# Designing a minibinder for a dinitrogenase cofactor biosynthesis domain

The target is a bacterial dinitrogenase iron-molybdenum cofactor biosynthesis domain-containing protein, and the starting design is a 74-residue minibinder. All structures and binding outcomes here are computed, and none comes from an assay.

Target: MKICLPTEGKNGLSEVVHNHFGSAKYFTIYDTSLKLIEIIKNDNEHHEHGSCNPVGSISKYNIDAIMTNGMGRRAVQKLNDDGIKVYLLDGNTVNEAIKNFETNKLTELTSENACGGHGCH

Starting design: LRRLFEKYKNISEDDIKYFSSELKKRGIMYFVFDEDDENYKYFSKLIRERGYSDSQLYEVIRAARAYEYLLENQ

Predicted structure:
Amino acid sequence: MKICLPTEGKNGLSEVVHNHFGSAKYFTIYDTSLKLIEIIKNDNEHHEHGSCNPVGSISKYNIDAIMTNGMGRRAVQKLNDDGIKVYLLDGNTVNEAIKNFETNKLTELTSENACGGHGCH
Amino acid sequence: LRRLFEKYKNISEDDIKYFSSELKKRGIMYFVFDEDDENYKYFSKLIRERGYSDSQLYEVIRAARAYEYLLENQ
Repeated sequence: MKICLPTEGKNGLSEVVHNHFGSAKYFTIYDTSLKLIEIIKNDNEHHEHGSCNPVGSISKYNIDAIMTNGMGRRAVQKLNDDGIKVYLLDGNTVNEAIKNFETNKLTELTSENACGGHGCH
Repeated sequence: LRRLFEKYKNISEDDIKYFSSELKKRGIMYFVFDEDDENYKYFSKLIRERGYSDSQLYEVIRAARAYEYLLENQ
């Protein structure tokens, strides 16, 4: 299972997770079966301002899940439509977030339970 | 190992072993897919010398790292 975490840098397990998935400078990908870490530069420096979004940039890496501190309902729905689960991030570092995931302590966001920005009551 | 080689059948078994050896020699903990990274540059050249395209770099590195893991954890 491959889990994508937004990170501020490329230091692996000790790296600080980033709050906003789309604006992270790096994505740190953890493979739970191989216990491998791969780091992808988020190439957001040049974007055509069409319908491109950061979710599309990770689709080629066969990601099974992402972690984020918050995400809009539309973005969660788009990820779920692509077969990607979204978990609420818990932890300050990659290592902490991975451990919390592996102990089943993370909340899964779906389009049904995600706050839609201003639709949350 | 047979499932590994079947999964990465576009990369020869000898090449997977070779690239795995090169990764281990350089002591790479976290491969960074960033064109400005020195390991990225080195392996991009290395795979091209073996007839692979730049677009195959991710697959090559993943296969080599999986091979290393499986050998160490048998």

The binder's loop from Tyr30 to Asp34 lies along a target strand, making backbone hydrogen bonds to target Ile39 and Lys41. The binder's fourth helix adds Tyr58, Arg62, Arg65, Ala66 and Tyr69, which between them meet target Lys2, Asp31, Leu34, Leu36, Glu38 and Tyr61. Each round alters the running best, initially this design, and is judged against it.

## Round 1: proline in place of Tyr30, isoleucine in place of Val32, phenylalanine in place of Tyr42

In the loop, Tyr30 touches target Asn11, Gly12, Ile37 and Ile39, and Val32 touches target Lys10 and Ile39. Tyr42, in the third helix, has no lasting target contact. Do these changes enhance affinity, reduce it or leave it alone?

They are predicted to enhance it, and become part of the running best. Pro30 keeps only the isoleucine contacts, Ile32 keeps valine's partners, Phe42 stays clear, and binder Met29 now reaches target Leu36. Proline may stiffen the loop while isoleucine fills more space, but neither is tested alone.

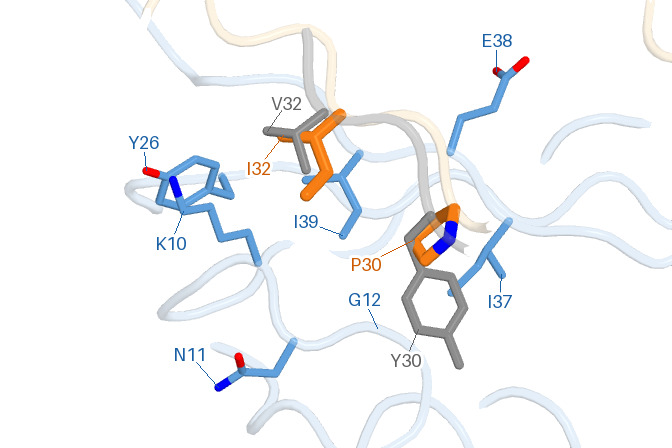
Proline in place of Tyr30 and isoleucine in place of Val32 near target Lys10, Ile37 and Ile39, with old side chains gray, new ones orange and target residues blue. Only one of the repeated predictions is pictured each time, with dashes for its possible hydrogen bonds; only those that persist from model to model count as bonds in the text.

## Round 2: leucine in place of Phe31, methionine in place of Asp34, glutamate in place of Arg62

Phe31 bonds through its backbone to target Ile39. Asp34 pairs with target Lys10 and touches Lys41, while Arg62 forms salt bridges with target Asp31 and Glu38, close to Lys2. Is binding tightened or loosened?

Greatly loosened, by the look of the prediction, which finds no reliable placement for the binder. Glutamate facing two acids could be repelled, though the loop changes may matter as much.

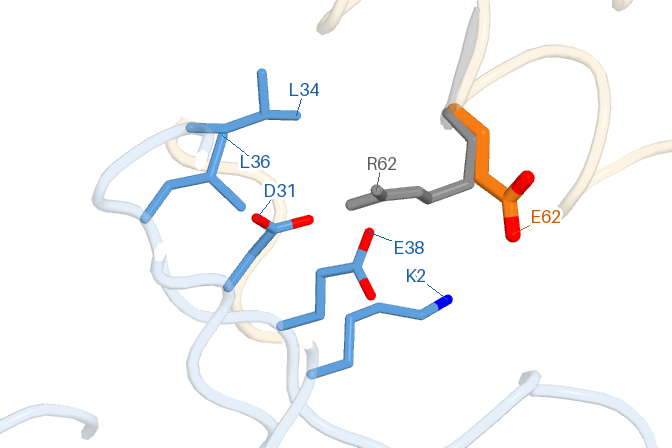
Glutamate in place of Arg62, overlaid on the earlier pose beside target Lys2, Asp31 and Glu38.

## Round 3: phenylalanine in place of Met29 and Arg65, asparagine in place of Tyr69

Met29 and Arg65 both rest against target Leu36, and Tyr69 against target Leu34. How does this trio change affinity?

It probably lowers it, going by the model. All three replacements keep their partners, and binder Arg62 adds packing against target Lys2 and Glu38, so the contacts do not explain the loss.

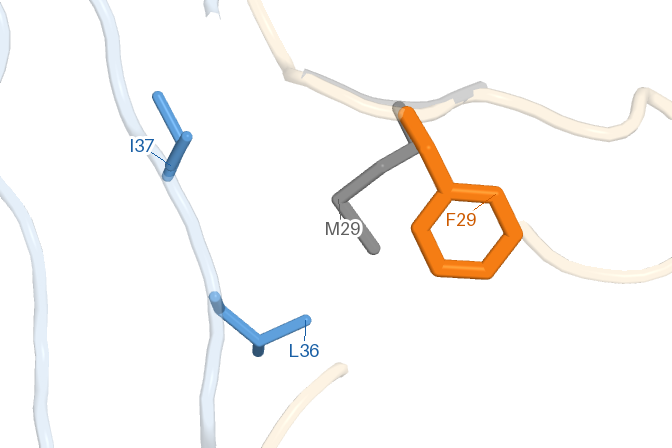
Phenylalanine in place of Met29, with target Leu36 and Ile37.

## Round 4: glutamine in place of Pro30, valine in place of Ile32, lysine in place of Tyr69

Pro30 lies against target Ile37 and Ile39, Ile32 against target Lys10 and Ile39, and Tyr69 against target Leu34. Does this combination favour binding or disfavour it?

It strongly disfavours predicted binding, leaving the binder's position uncertain. Valine already served in the starting design, so suspicion falls more on the other two changes, which put polar groups beside hydrophobic partners.

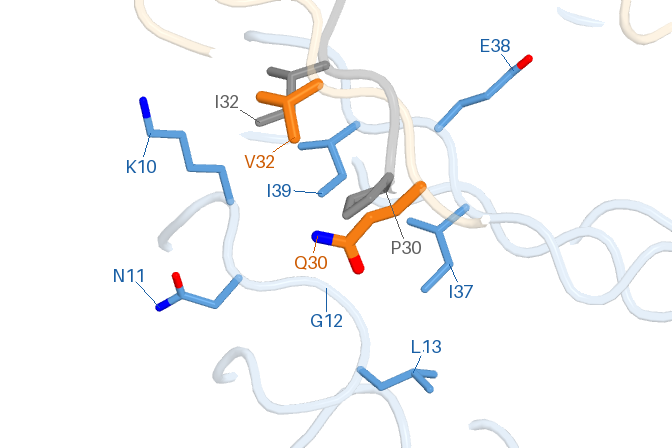
Glutamine in place of Pro30 and valine in place of Ile32, near target Lys10, Ile37 and Ile39.

## Round 5: valine in place of Phe33

Phe33 contacts target Glu38 and Ile40, and its backbone bonds to target Ile39 and Lys41. Would you rate valine helpful, harmful or neutral?

Most likely very harmful, since no dependable complex is predicted. Valine can make the same backbone bonds, which suggests that the large ring helps hold the loop against the strand.

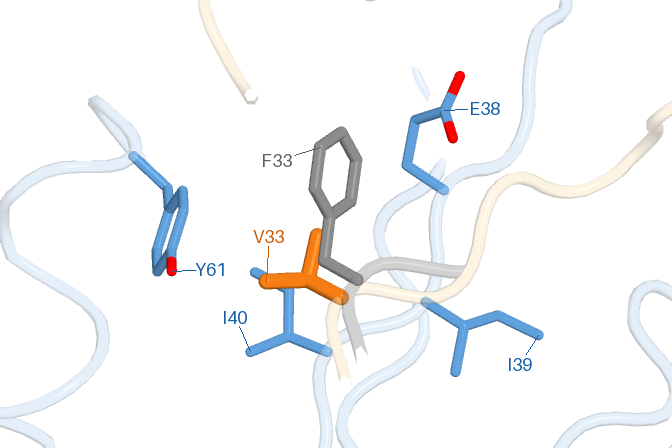
Valine in place of Phe33, with target Glu38, Ile39, Ile40 and Tyr61.

## Round 6: glutamate in place of Phe33, tyrosine in place of Arg62, valine in place of Tyr69

Phe33 sits by target Glu38 and Ile40, Arg62 pairs with target Asp31 and Glu38, and Tyr69 touches target Leu34. Is this variant affinity-enhancing, affinity-reducing or neutral?

Sharply affinity-reducing in the prediction, with no settled binding mode. Losing the ring at binder position 33 may be enough, and an acid beside target Glu38 could add repulsion.

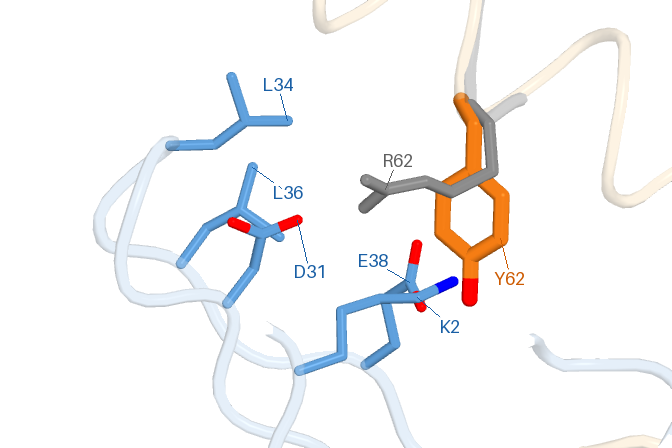
Tyrosine in place of Arg62, overlaid on the earlier pose near target Lys2, Asp31 and Glu38.

## Round 7: tyrosine in place of Ile32

Ile32 nestles against target Lys10 and Ile39. With tyrosine there, does binding tighten or loosen?

It is predicted to loosen greatly, and the binder cannot be placed with confidence. Valine and isoleucine are both accommodated here, so the site may prefer a compact, branched side chain suited to an extended backbone.

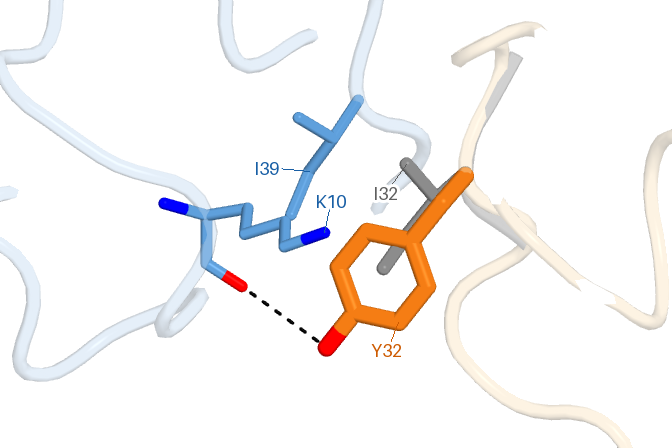
Tyrosine in place of Ile32, beside target Lys10 and Ile39.

## Round 8: histidine in place of Phe31, asparagine in place of Asp34, tyrosine in place of Arg65

Phe31 makes its backbone bond to target Ile39, Asp34 pairs with target Lys10, and Arg65 leans on target Leu36. What happens to affinity?

Computed affinity falls steeply, and no convincing arrangement emerges. Asparagine gives up a charge and histidine is more polar than phenylalanine, but the three effects cannot be separated.

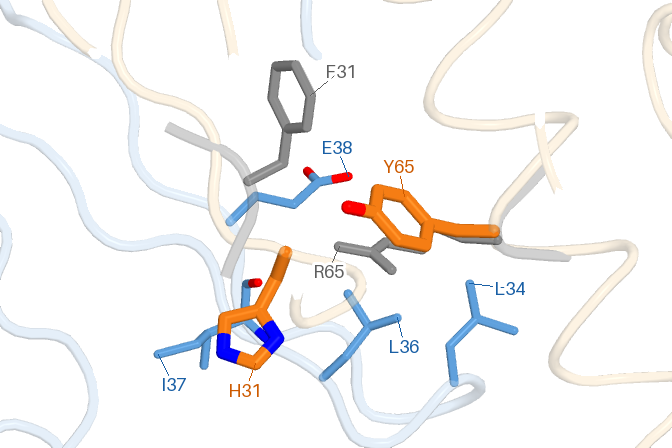
Histidine in place of Phe31 and tyrosine in place of Arg65, overlaid on the earlier pose near target Leu34, Leu36 and Ile37.

## Round 9: tyrosine in place of Phe33, glutamate in place of Asp34, leucine in place of Tyr58

Phe33 and Asp34 lie along target Glu38 to Lys41, with Asp34 also reaching target Lys10. Tyr58, on the fourth helix, hydrogen-bonds to target Lys2 and Glu38 and touches Tyr61. Is binding favoured or disfavoured?

Heavily disfavoured, according to the model, which yields no trustworthy complex. Leucine cannot make Tyr58's side-chain hydrogen bonds, though the two conservative loop changes may also contribute.

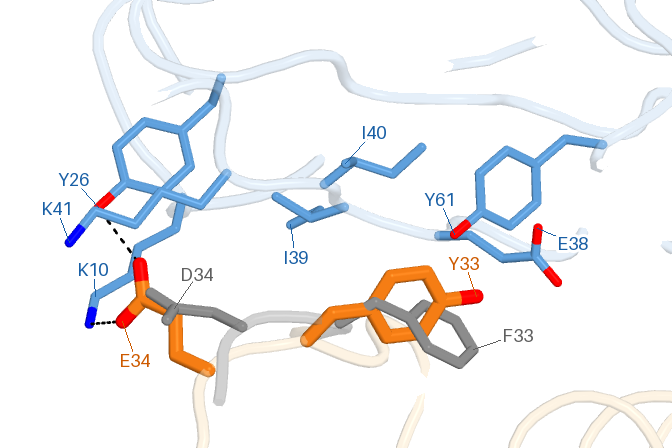
Tyrosine in place of Phe33 and glutamate in place of Asp34, near target Lys10, Glu38, Ile40 and Lys41.

## Round 10: asparagine in place of Phe31

Phe31's steady link to the target is its backbone bond with Ile39. How would you rate asparagine here?

As very harmful to predicted binding, with the binder left unplaced. The contacts alone do not account for this. Perhaps the ring supports the binder's own fold and so positions the loop.

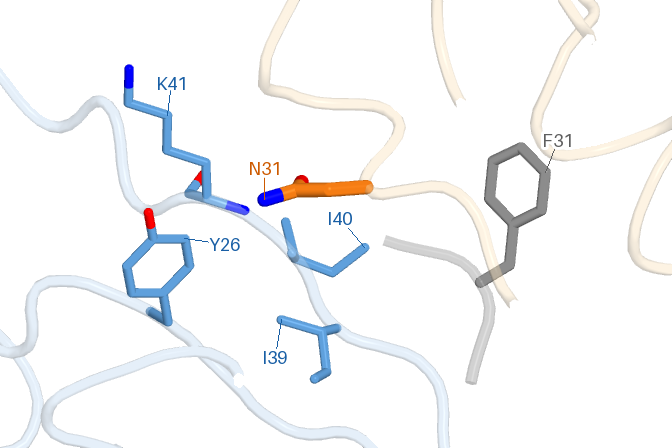
Asparagine in place of Phe31, overlaid on the earlier pose near target Ile39, Ile40 and Lys41.

## Round 11: proline in place of Asp36, serine in place of Arg65, glycine in place of Ala66

The loop's Asp36 grazes target Lys41. On the helix, Arg65 touches target Leu36 and Ala66 just brushes target Leu34. Do the changes enhance or reduce affinity?

They are expected to reduce it severely, and no clear pose is found. Serine and glycine offer less packing and may weaken the helix, while proline could distort the loop.

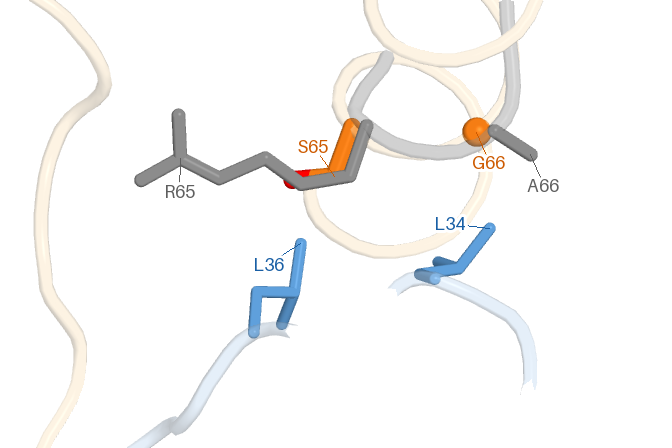
Serine in place of Arg65 and glycine in place of Ala66, overlaid on the earlier pose by target Leu34 and Leu36.

## Round 12: arginine in place of Phe31

Phe31 again starts with its backbone bonded to target Ile39. Does a long, charged side chain tighten or loosen binding?

It loosens modelled binding greatly, giving no credible complex. Asparagine and arginine each do this alone, and the leucine and histidine variants fare similarly, so phenylalanine's hydrophobic ring seems to matter.

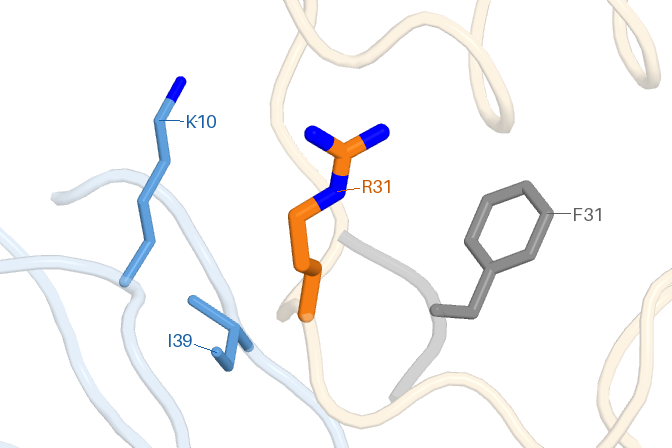
Arginine in place of Phe31, overlaid on the earlier pose near target Lys10 and Ile39.

## Round 13: methionine in place of Ile32, valine in place of Phe33, serine in place of Ala66

Ile32 touches target Lys10 and Ile39, Phe33 touches target Glu38 and Ile40, and Ala66 skims target Leu34. Which way does affinity move?

Probably far down, as the prediction loses any definite pose. Valine at binder position 33 does that by itself, so little can be learned about the other changes.

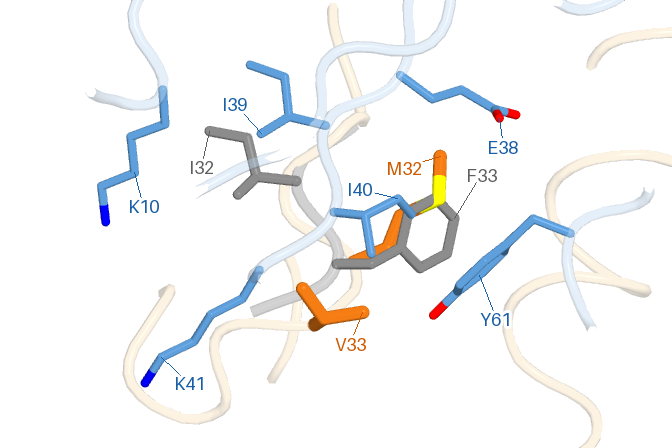
Valine in place of Phe33 and methionine in place of Ile32, overlaid on the earlier pose near target Lys10 and Glu38 to Lys41.

## Round 14: aspartate in place of Ile32, leucine in place of Phe33, histidine in place of Arg62

Ile32 and Phe33 cover target Glu38 to Ile40, and Arg62 pairs with target Asp31 and Glu38. Do these changes work for binding or against it?

Strongly against it in the model, with no assured placement. A charge beside target Ile39 and the loss of Phe33's ring are both plausible causes, and histidine's share is unknown.

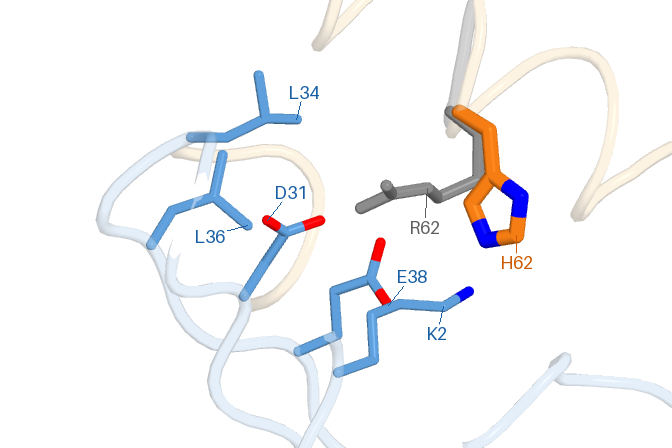
Histidine in place of Arg62, overlaid on the earlier pose near target Lys2, Asp31 and Glu38.

## Round 15: glutamine in place of Leu1, lysine in place of Glu13, glutamate in place of Met29

The binder's Leu1, at its tip, and Glu13, in its second helix, make no persistent target contact. Met29, in the loop, touches target Leu36. Beneficial, harmful or neutral?

Most likely beneficial to predicted binding, and all three changes enter the running best. Glu29 forms a salt bridge with target Lys35, and the binder shifts. Pro30 leaves target Ile39 for Leu13, Lys35 and Leu36, Phe31 loses its bond to target Ile39, and Ile32 leaves target Lys10.

The new charge pair may draw the loop along the strand. Gln1 and Lys13 stay off the target, though an indirect effect cannot be excluded.

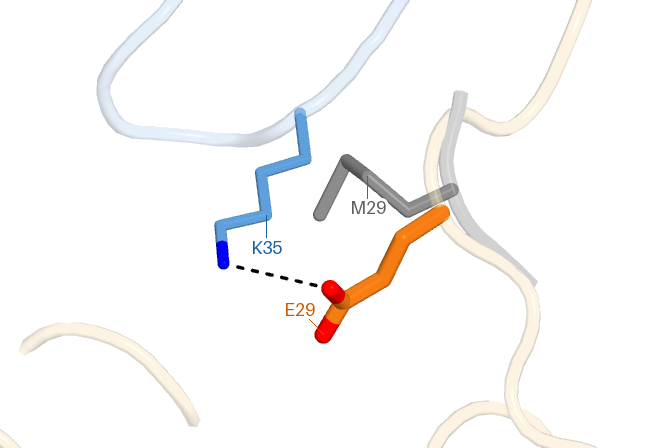
Glutamate in place of Met29 beside target Lys35, with the old binder overlaid on the new pose.

## Round 16: glutamine in place of Asp36, methionine in place of Arg65, phenylalanine in place of Tyr69

Asp36 now pairs with target Lys10. Arg65 hydrogen-bonds to the backbone of target Leu34 and touches Leu34 and Leu36, while Tyr69 meets target Ser33. Is affinity enhanced, reduced or unchanged?

Predicted affinity is much reduced. Gln36 loses contact, Met65 keeps only target Leu36, and Phe69 moves to target Leu34. The loop slips back toward target Ile39, and Glu29 stops packing against target Lys35. The lost polar links may have held the shifted pose.

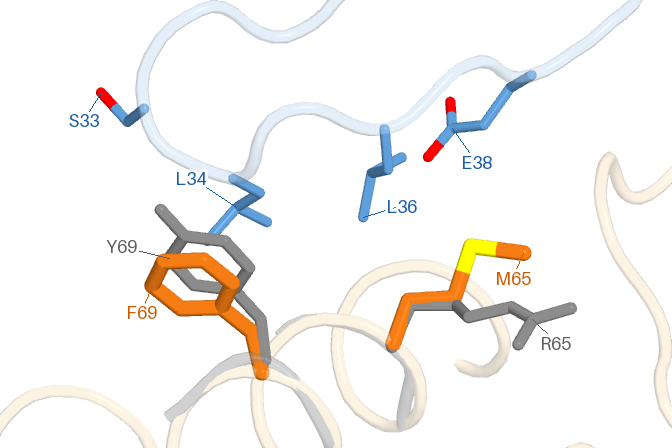
Methionine in place of Arg65 and phenylalanine in place of Tyr69 near target Ser33, Leu34 and Leu36, with the old binder overlaid on the new pose.

## Round 17: lysine in place of Asp34, Arg62 and Tyr69

Asp34 pairs with target Lys10, and Tyr69 touches target Ser33. Arg62 pairs with target Asp31, rests on Leu34 and Leu36, and lies near the like-charged Lys2. Tighter or looser?

Seemingly neither in the prediction, so the running best stands. The binder's Lys34 touches target Lys10 and Asn11, Lys62 keeps the leucine contacts, and Lys69 stays by target Ser33. The salt bridges from binder positions 34, 36 and 62 vanish, suggesting that they are dispensable or their loss is offset.

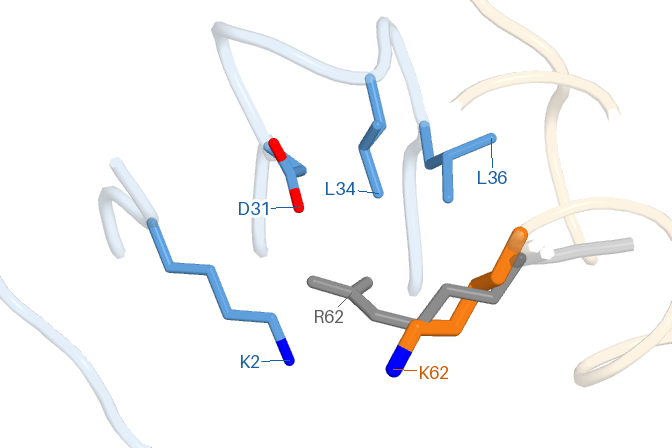
Lysine in place of Arg62, with target Lys2, Asp31, Leu34 and Leu36.

## Round 18: alanine in place of Arg62

Arg62 still pairs with target Asp31 and covers Leu34 and Leu36, close to target Lys2. How does trimming it change affinity?

It probably raises it, by the model's account, and alanine joins the running best. Ala62 only grazes the leucines. Tyr58 switches its hydrogen bond from target Glu38 to Lys2 and gains contact with target Leu36, which Pro30 and Arg65 release. Relief from crowding and charge repulsion may outweigh the lost salt bridge.

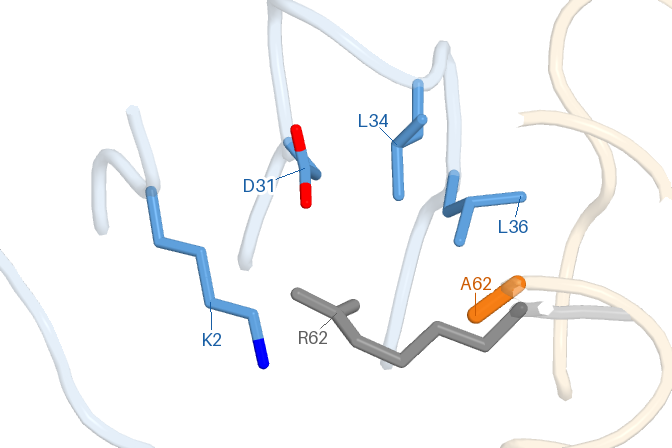
Alanine in place of Arg62, with target Lys2, Asp31, Leu34 and Leu36.

## Round 19: methionine in place of Pro30, tyrosine in place of Asp36 and Arg65

Pro30 sits against target Leu13, Lys35 and Ile37, and Asp36 pairs with target Lys10. Arg65 bonds to the backbone of target Leu34 and Lys35. Do these changes favour binding?

They markedly disfavour predicted binding, and the pose becomes uncertain. Losing proline's rigidity or arginine's hydrogen bonds could be responsible, but no change is isolated.

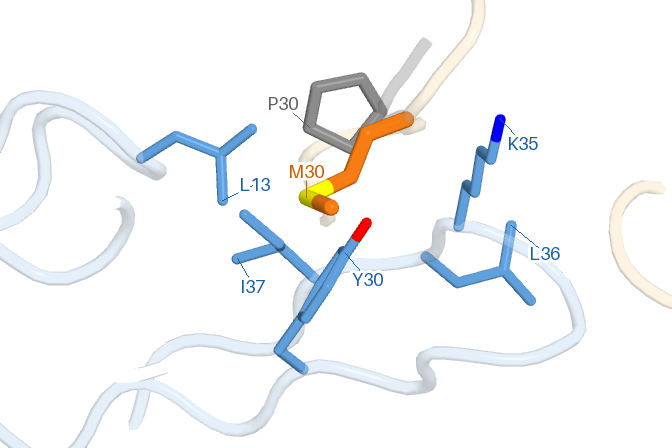
Methionine in place of Pro30, overlaid on the earlier pose near target Leu13, Lys35 and Ile37.

## The resulting design and what the target wants

The best design overall comes from round 18 and also carries the changes of rounds 1 and 15. It has a confidently modelled interface and is predicted to bind far better than the start.

Final design: QRRLFEKYKNISKDDIKYFSSELKKRGIEPFIFDEDDENYKFFSKLIRERGYSDSQLYEVIAAARAYEYLLENQ

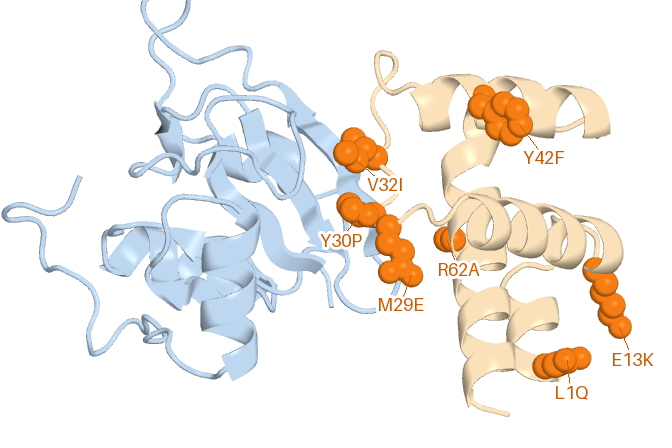
The final complex, with the target pale blue, the binder pale orange and side chains that differ from the start as orange spheres.

The predictions favour a binder loop running along the target strand from Lys35 to Glu38. Phe31 makes backbone bonds to target Lys35 and Ile37, and Phe33 bonds to target Ile37 while touching Leu36 and Glu38. Between them, compact Ile32 covers target Ile37. Proline at binder position 30 and an acid at 29, facing target Lys35, appear helpful, though each arrives with other changes. The binder's Asp34 and Asp36 pair with target Lys10 but seem more negotiable.

On the helix, the predictions favour a small residue at position 62, with Tyr58 bonding to target Lys2 and Arg65 to the backbone of target Leu34 and Lys35. Tyr69 rests on target Ser33 and Leu34, though lysine appears tolerable there.

They argue against replacing Phe31 or Phe33 and against a bulky ring at binder position 32, all tested before the pose shifts. Every variant that replaces Arg65 also fares worse, although none changes it alone.